# Editing a minibinder against a bacterial mRNA interferase

The target is a bacterial mRNA interferase.

Target sequence: MTRGEIWWVDLGIPFGSEPGFQRPVLIVQNNAFNHSNINTIIVVPLTTNLHLATAPGNSMLKKEDTNLSKDSIVNVSQIVTIDRERFIKKVTEIKNKHMKKVEEGMKLVLSLES

Starting minibinder: LREEFRELYRQMREVYREAVEAYRRRGGEELLEALWELQDQLEEVQKILLRLLRQGDNQDEREFNASKRRLYSTMRRIRRIIAAQ

In silico complex, binder last:
């Protein structure tokens, strides 16, 4: 599991408005942590609700860039930490240009300096 | 409206558990795709419900009913996939 990879994961039954069920996620955790003994991975879920493309910080990934069946939105406001056991299967690794857009969105949502 | 959503959510939890079990036995990307749609559709139903509860009109009610129909359609599709193996 490496930063920039998209994986199918099982988030389980959601609590309230939290992301849930089985869905694709983007790994955004630093690789020094990914390749360590830590049991958790920080991810951002993908949604097919394309209306969320206009939400500040979100970015679109076309299906051609993800090898998923639909266009999707990287929904940065739902950044979450999950256990390694929740990971089902790797889908792809996205190109650096898409990862840079996601990074700018996370900086905005988390109020981090660019 | 709240009662309708609670029942819908209960049915979804059941469909989800069945689908996860079926996926563990047999796999299948079709199940993963359908479960992805299910969560996104639930979020849409919740958003419309909240709007309707605050100051909704006939347009919001029609949107709520349409969003519920899509969610039920996805749940039926998941059950058909499970039944087919």
């Amino acid at each position: 599991m490496t930063r920039g990879e998209i994986w199918w994961v099982d988030l389980g039954i959601p609590f309230g408005s939290e992301p849930g069920f089985q869905r694709p996620v983007l790994i955004v955790q630093n690789n020094a942590f990914n390749h360590s003994n830590i049991n958790t991975i920080i991810v951002v879920p993908l949604t097919t609700n394309l209306h969320l493309a206009t939400a500040p910080g979100n970015s679109m990934l076309k299906k051609e860039d993800t090898n998923l069946s639909k266009d999707s939105i990287v929904n940065v406001s739902q950044i979450v930490t999950i256990d390694r056991e929740r990971f089902i299967k790797k889908v792809t690794e996205i190109k650096n240009k898409h990862m840079k857009k996601v990074e700018e969105g996370m900086k905005l949502v988390l109020s981090l300096e660019s | 409206l709240r009662e309708e959503f609670r029942e819908l959510y209960r049915q979804m939890r059941e469909v989800y558990r069945e689908a996860v079990e079926a996926y563990r036995r047999r796999g299948g990307e079709e199940l993963l795709e359908a479960l992805w749609e299910l969560q996104d559709q639930l979020e849409e139903v919740q958003k419309i419900l909240l709007r309707l509860l605050r100051q909704g009109d006939n347009q919001d009610e029609r949107e709520f009913n349409a969003s519920k129909r899509r969610l039920y359609s996805t749940m039926r599709r998941i059950r058909r996939i499970i039944a087919a193996q």

All structures and effects on binding described here come from computational prediction, not from experiments at the bench.

## E29M

The starting design is the first template, and this edit swaps a glutamate in its second helix for methionine. The template has no reliable placement on the target, so E29 has no partners we can name. The variant comes out behind in the prediction. It is also unplaced, leaving no contacts to explain the loss.

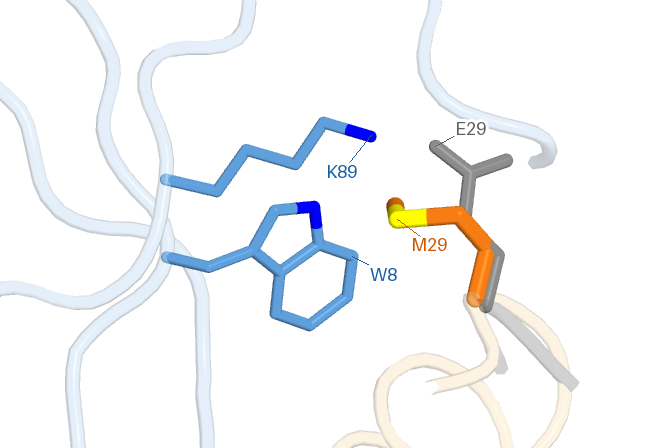
E29M is shown with target W8 and K89, with the old side chain gray, the new one orange and target residues blue. Each close-up shows one of several predicted models, with close polar atoms joined by dashes; only those that persist from model to model count as bonds in the text.

## M12R

Arginine replaces a methionine in the binder's first helix, whose contacts are likewise undefined. The modelled interaction gets weaker, and the docking stays uncertain. A charge may be unwelcome at this hydrophobic position, but that is a guess from chemistry alone.

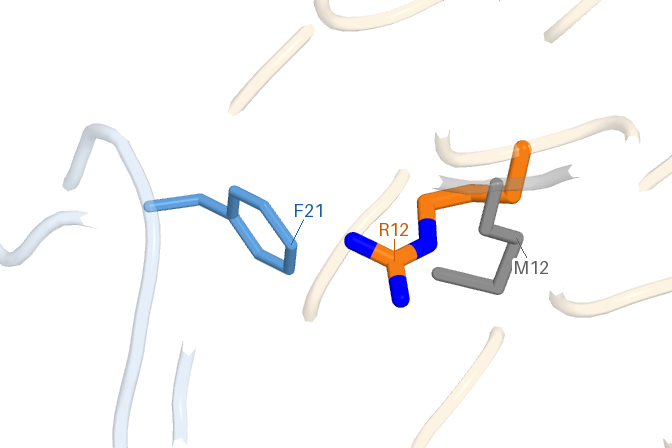
M12R is shown with target F21.

## D40N

This edit keeps the shape of D40, in helix 2, while removing its charge; what the aspartate touches is unresolved. The predicted effect is negative. No trustworthy pose emerges, though so conservative a swap suggests that the carboxylate itself is useful.

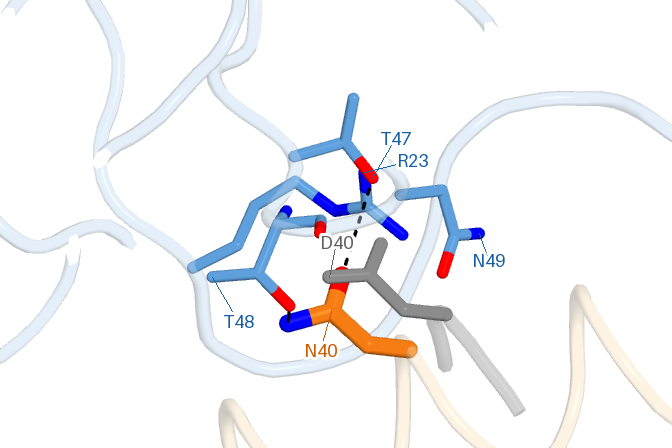
D40N is shown with target R23, T47, T48 and N49.

## E43D

One turn further along, binder E43, also without assignable partners, is shortened to aspartate. Predicted binding is about the same, and the template stays. The complex is still poorly defined, but the length of this acid seems to matter little.

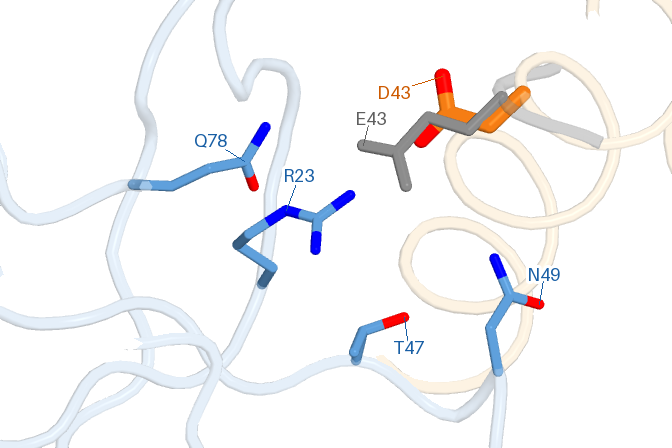
E43D is shown with target R23, T47, N49 and Q78.

## E43S

The same glutamate now becomes a small, neutral serine. This variant is predicted to bind worse. Without a dependable pose, we cannot separate the loss of charge from the loss of bulk or serine's weaker preference for helices.

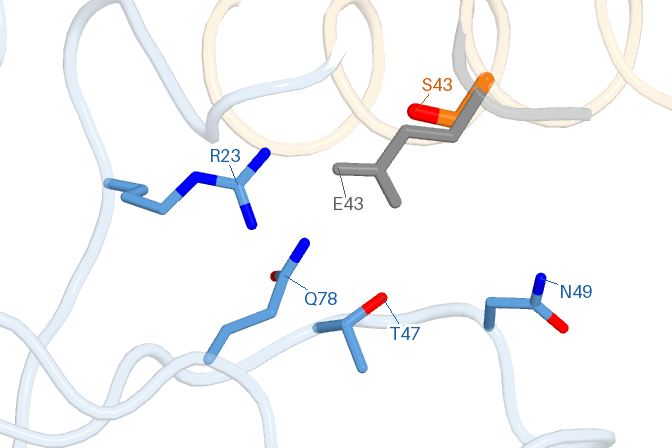
E43S is shown with target R23, T47, N49 and Q78.

## Q46K

Lysine puts a positive charge in place of Q46, a helix 2 residue with no established contacts. The prediction is essentially unmoved, and the edit is not kept. The binder remains unplaced, so charge here does not appear sufficient to dock it.

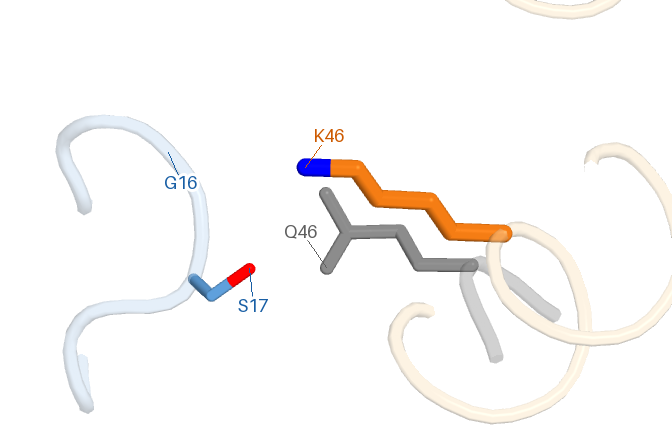
Q46K is shown with target G16 and S17.

## Q39K

Another helix 2 glutamine of unknown contacts becomes lysine. The edit is predicted to destabilize the complex. A long, positive side chain may fit poorly here, but the geometry is too uncertain to say why.

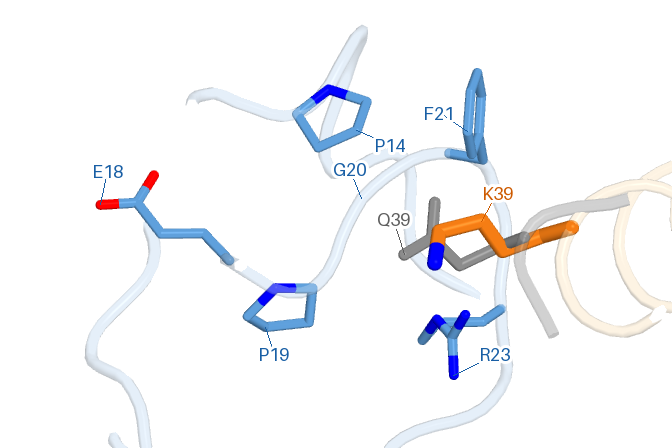
Q39K is shown with target P14, E18 through F21, and R23.

## E29W

Binder E29, still without defined partners, is exchanged for a bulky tryptophan. The modelled interaction gets weaker, with no settled orientation. Since methionine also falls behind, this position may prefer an acid to a hydrophobic group.

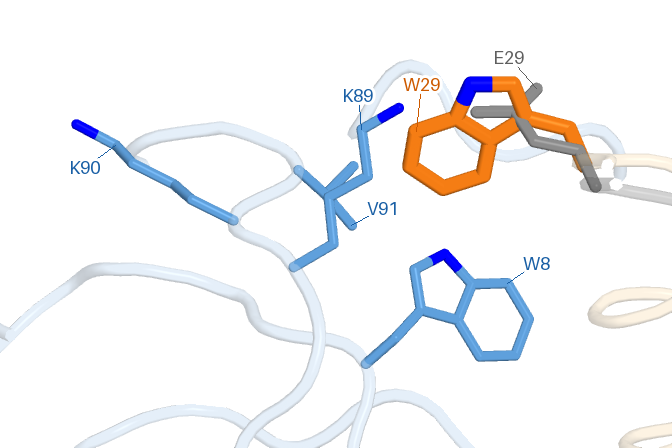
E29W is shown with target W8, K89, K90 and V91.

## L35Q

A polar glutamine replaces L35 in helix 2, where the leucine's contacts cannot be assigned. The variant comes out far ahead in the prediction and becomes the template. The binder now takes up a well-defined position, with its Q35 hydrogen bonding to target Q22 and resting against it. Plausibly the amide satisfies a polar partner as leucine cannot, although that local contact may not account for so large a change.

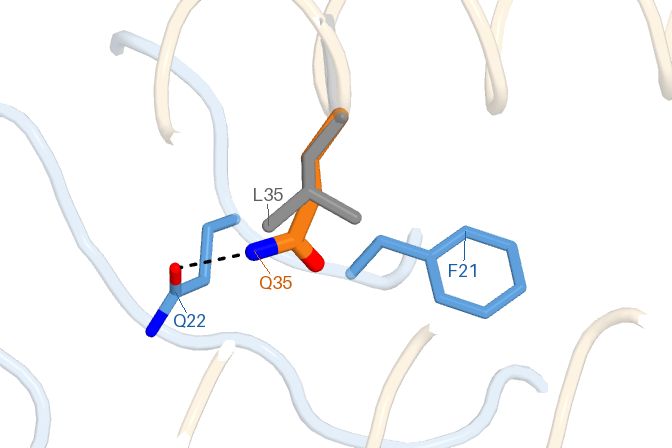
L35Q is shown with target F21 and Q22.

## W36L

Next door, binder W36 becomes leucine. The tryptophan nestles among target W8, P24, L46, T48, L68 and S72 and hydrogen bonds to the backbone of L46. The variant is predicted to bind far worse.

Leucine touches target W8, R23, P24 and T48 but misses L46, L68 and S72, and its side chain cannot donate a hydrogen bond. Elsewhere, binder Y9, Q39 and L42 lose their packing against target I13, G20 and F21, respectively. The large indole probably fills this pocket and helps seat both helices.

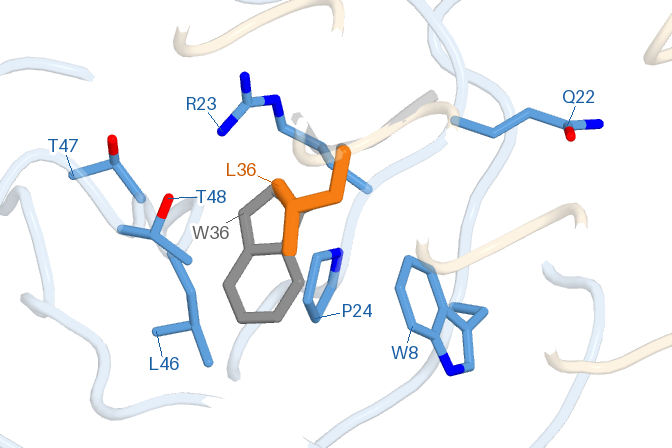
W36L is shown with target W8, Q22 through P24, and L46 through T48.

## Q46R

In the current template, Q46 hydrogen bonds to the backbone of target G16. Changing it to arginine is predicted to stabilize the complex, and the edit is carried forward with L35Q.

R46 bonds to target S17 instead. Binder E33 gains packing and a hydrogen bond at target S69, and binder E37 meets target T48, while binder Y9 lets go of target I13 and P14, and binder L32 of target Q22. The gain may reflect arginine's reach or this broader resettling. Lysine was tried before the binder had a defined pose, so the two positive residues cannot be compared cleanly.

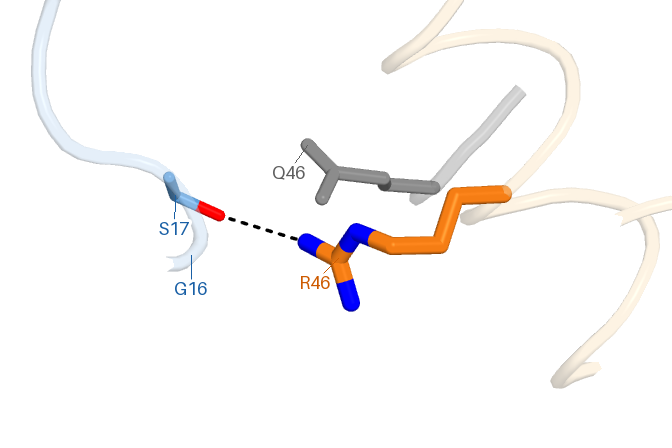
Q46R is shown with target G16 and S17.

## Q35T

Threonine replaces binder Q35, which both lies against target Q22 and hydrogen bonds to it. The predicted effect is strongly negative. T35 keeps a hydrogen bond but loses the packing. Binder E37 also leaves target T48, and new contacts from binder Y9, W36 and Q39 do not compensate. Polarity alone seems insufficient: glutamine's length may matter, and a beta-branched threonine suits a helix less well.

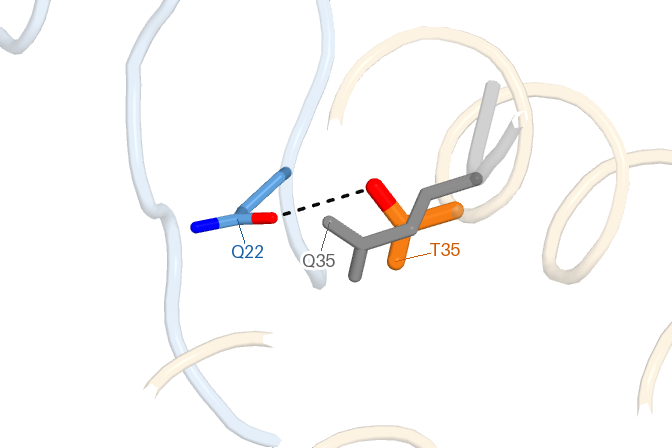
Q35T is shown with target Q22.

## Q39G

Binder Q39 hydrogen bonds to target R23 and to the backbone of target E18 and G20, and leans on target P19 and F21. Glycine removes the side chain altogether. The modelled interaction gets stronger, and this variant becomes the template.

G39 only grazes target F21 and R23. Binder Y9 regains target I13 and P14, and binder L32 regains target Q22, while binder V20 and E33 lose contacts with target Q22 and S69, respectively. Perhaps glutamine crowds the target loop despite its hydrogen bonds, which would also fit the earlier setback with lysine.

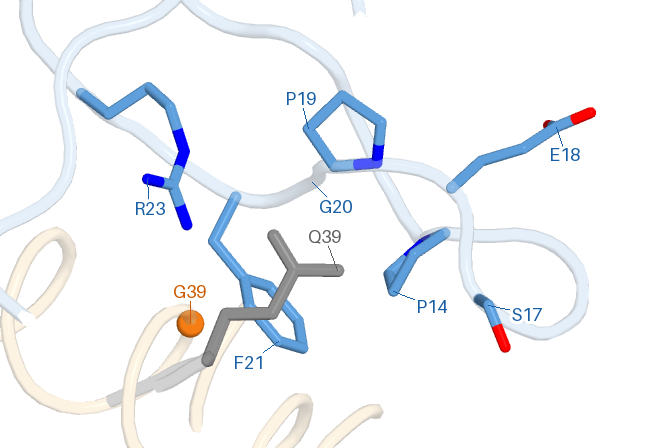
Q39G is shown with target P14, S17 through F21, and R23.

## V20R

Arginine replaces V20 in helix 1, which just brushes target D10 and Q22. The variant comes out level in the prediction and is not kept. R20 is similarly peripheral and forms no salt bridge with target D10, so a nearby opposite charge apparently offers little by itself.

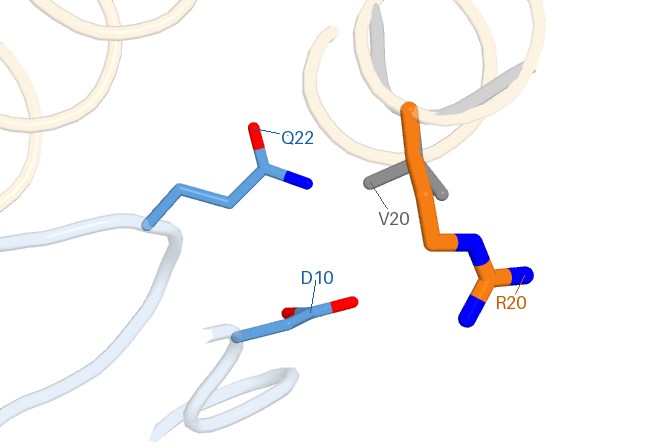
V20R is shown with target D10 and Q22.

## Y16Q

Binder Y16, in helix 1, becomes glutamine. The tyrosine hydrogen bonds to target D10 and lies across target D10, G12, I13 and F21. The variant is predicted to bind worse. Q16 retains I13 and F21 but loses D10 and G12, suggesting that the ring is needed to cover this patch and carry a hydroxyl out to the acid.

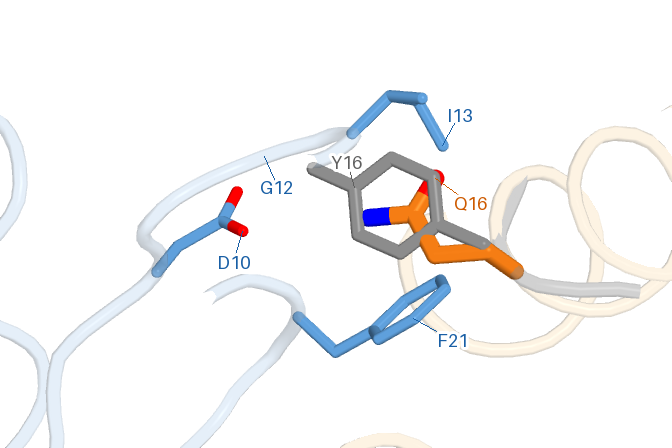
Y16Q is shown with target D10, G12, I13 and F21.

## E43L

Binder E43, which now forms a salt bridge with target R23, is changed to leucine. Predicted binding holds steady, and the template keeps glutamate. L43 gives up the bridge and rests against target S17, perhaps an even trade. Together with the earlier aspartate and serine variants, this suggests that either an acid or a helix-friendly hydrophobic residue will serve.

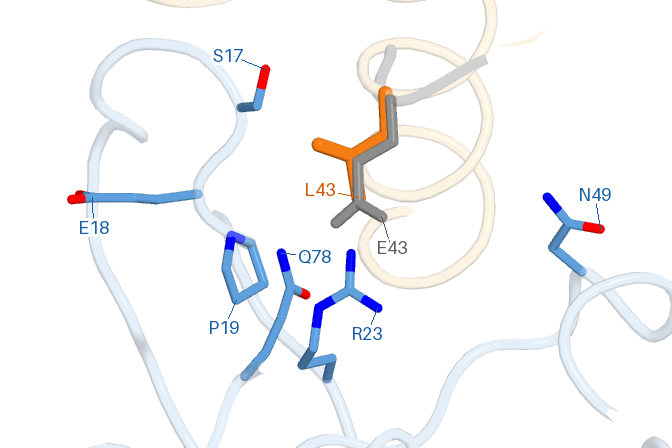
E43L is shown with target S17 through P19, R23, N49 and Q78.

## R13I

Isoleucine replaces R13 in helix 1, which sits against target I13. The predicted effect is neutral, so the template stands. The new side chain touches the same residue, implying that arginine contributes mainly through its aliphatic stem. A distant salt bridge between binder E29 and target K89 disappears without evident net cost.

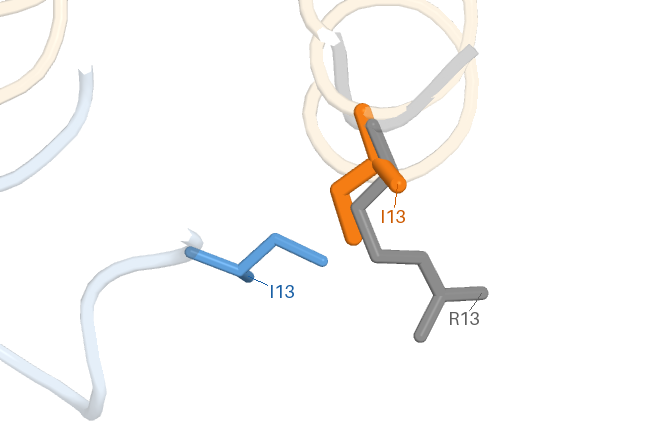
R13I is shown with target I13.

## L35Q, Q46R and Q39G together

The best design of the run carries these three edits. It is predicted to bind far better than the start, with a confidently modelled interface.

Final minibinder: LREEFRELYRQMREVYREAVEAYRRRGGEELLEAQWELGDQLEEVRKILLRLLRQGDNQDEREFNASKRRLYSTMRRIRRIIAAQ

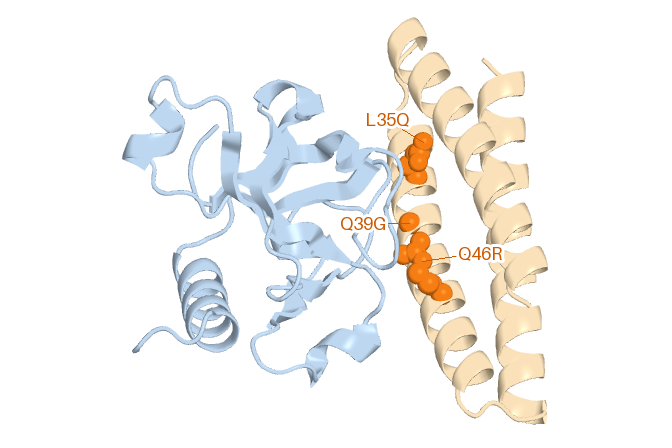
The final complex has the target in pale blue, the binder in pale orange and side chains that differ from the start as orange spheres.

The predictions favor a tryptophan at binder position 36 to fill the pocket around target W8, P24 and L46, and a tyrosine at 16 to span target D10, I13 and F21. They favor glutamine at 35, which in the final model lies against target Q22 without the earlier hydrogen bond. Glycine is preferred at 39, apparently to leave room for the target loop, and arginine at 46, which ends up resting on target G16 and S17.

An acid is favored at binder position 40: in the final model D40 forms a salt bridge with target R23 and hydrogen bonds along target T47 through N49. Binder M12, L38 and L42 give target F21 hydrophobic company, while binder E44 and K47 hydrogen bond to target H51, though of these only M12 was varied.

Binder positions 13, 20 and 43 allow some latitude. The predictions argue against shrinking the aromatics at 16 and 36, and against leucine or threonine at 35. With less structural support, they also disfavor arginine at 12, hydrophobic residues at 29, lysine at 39, asparagine at 40 and serine at 43.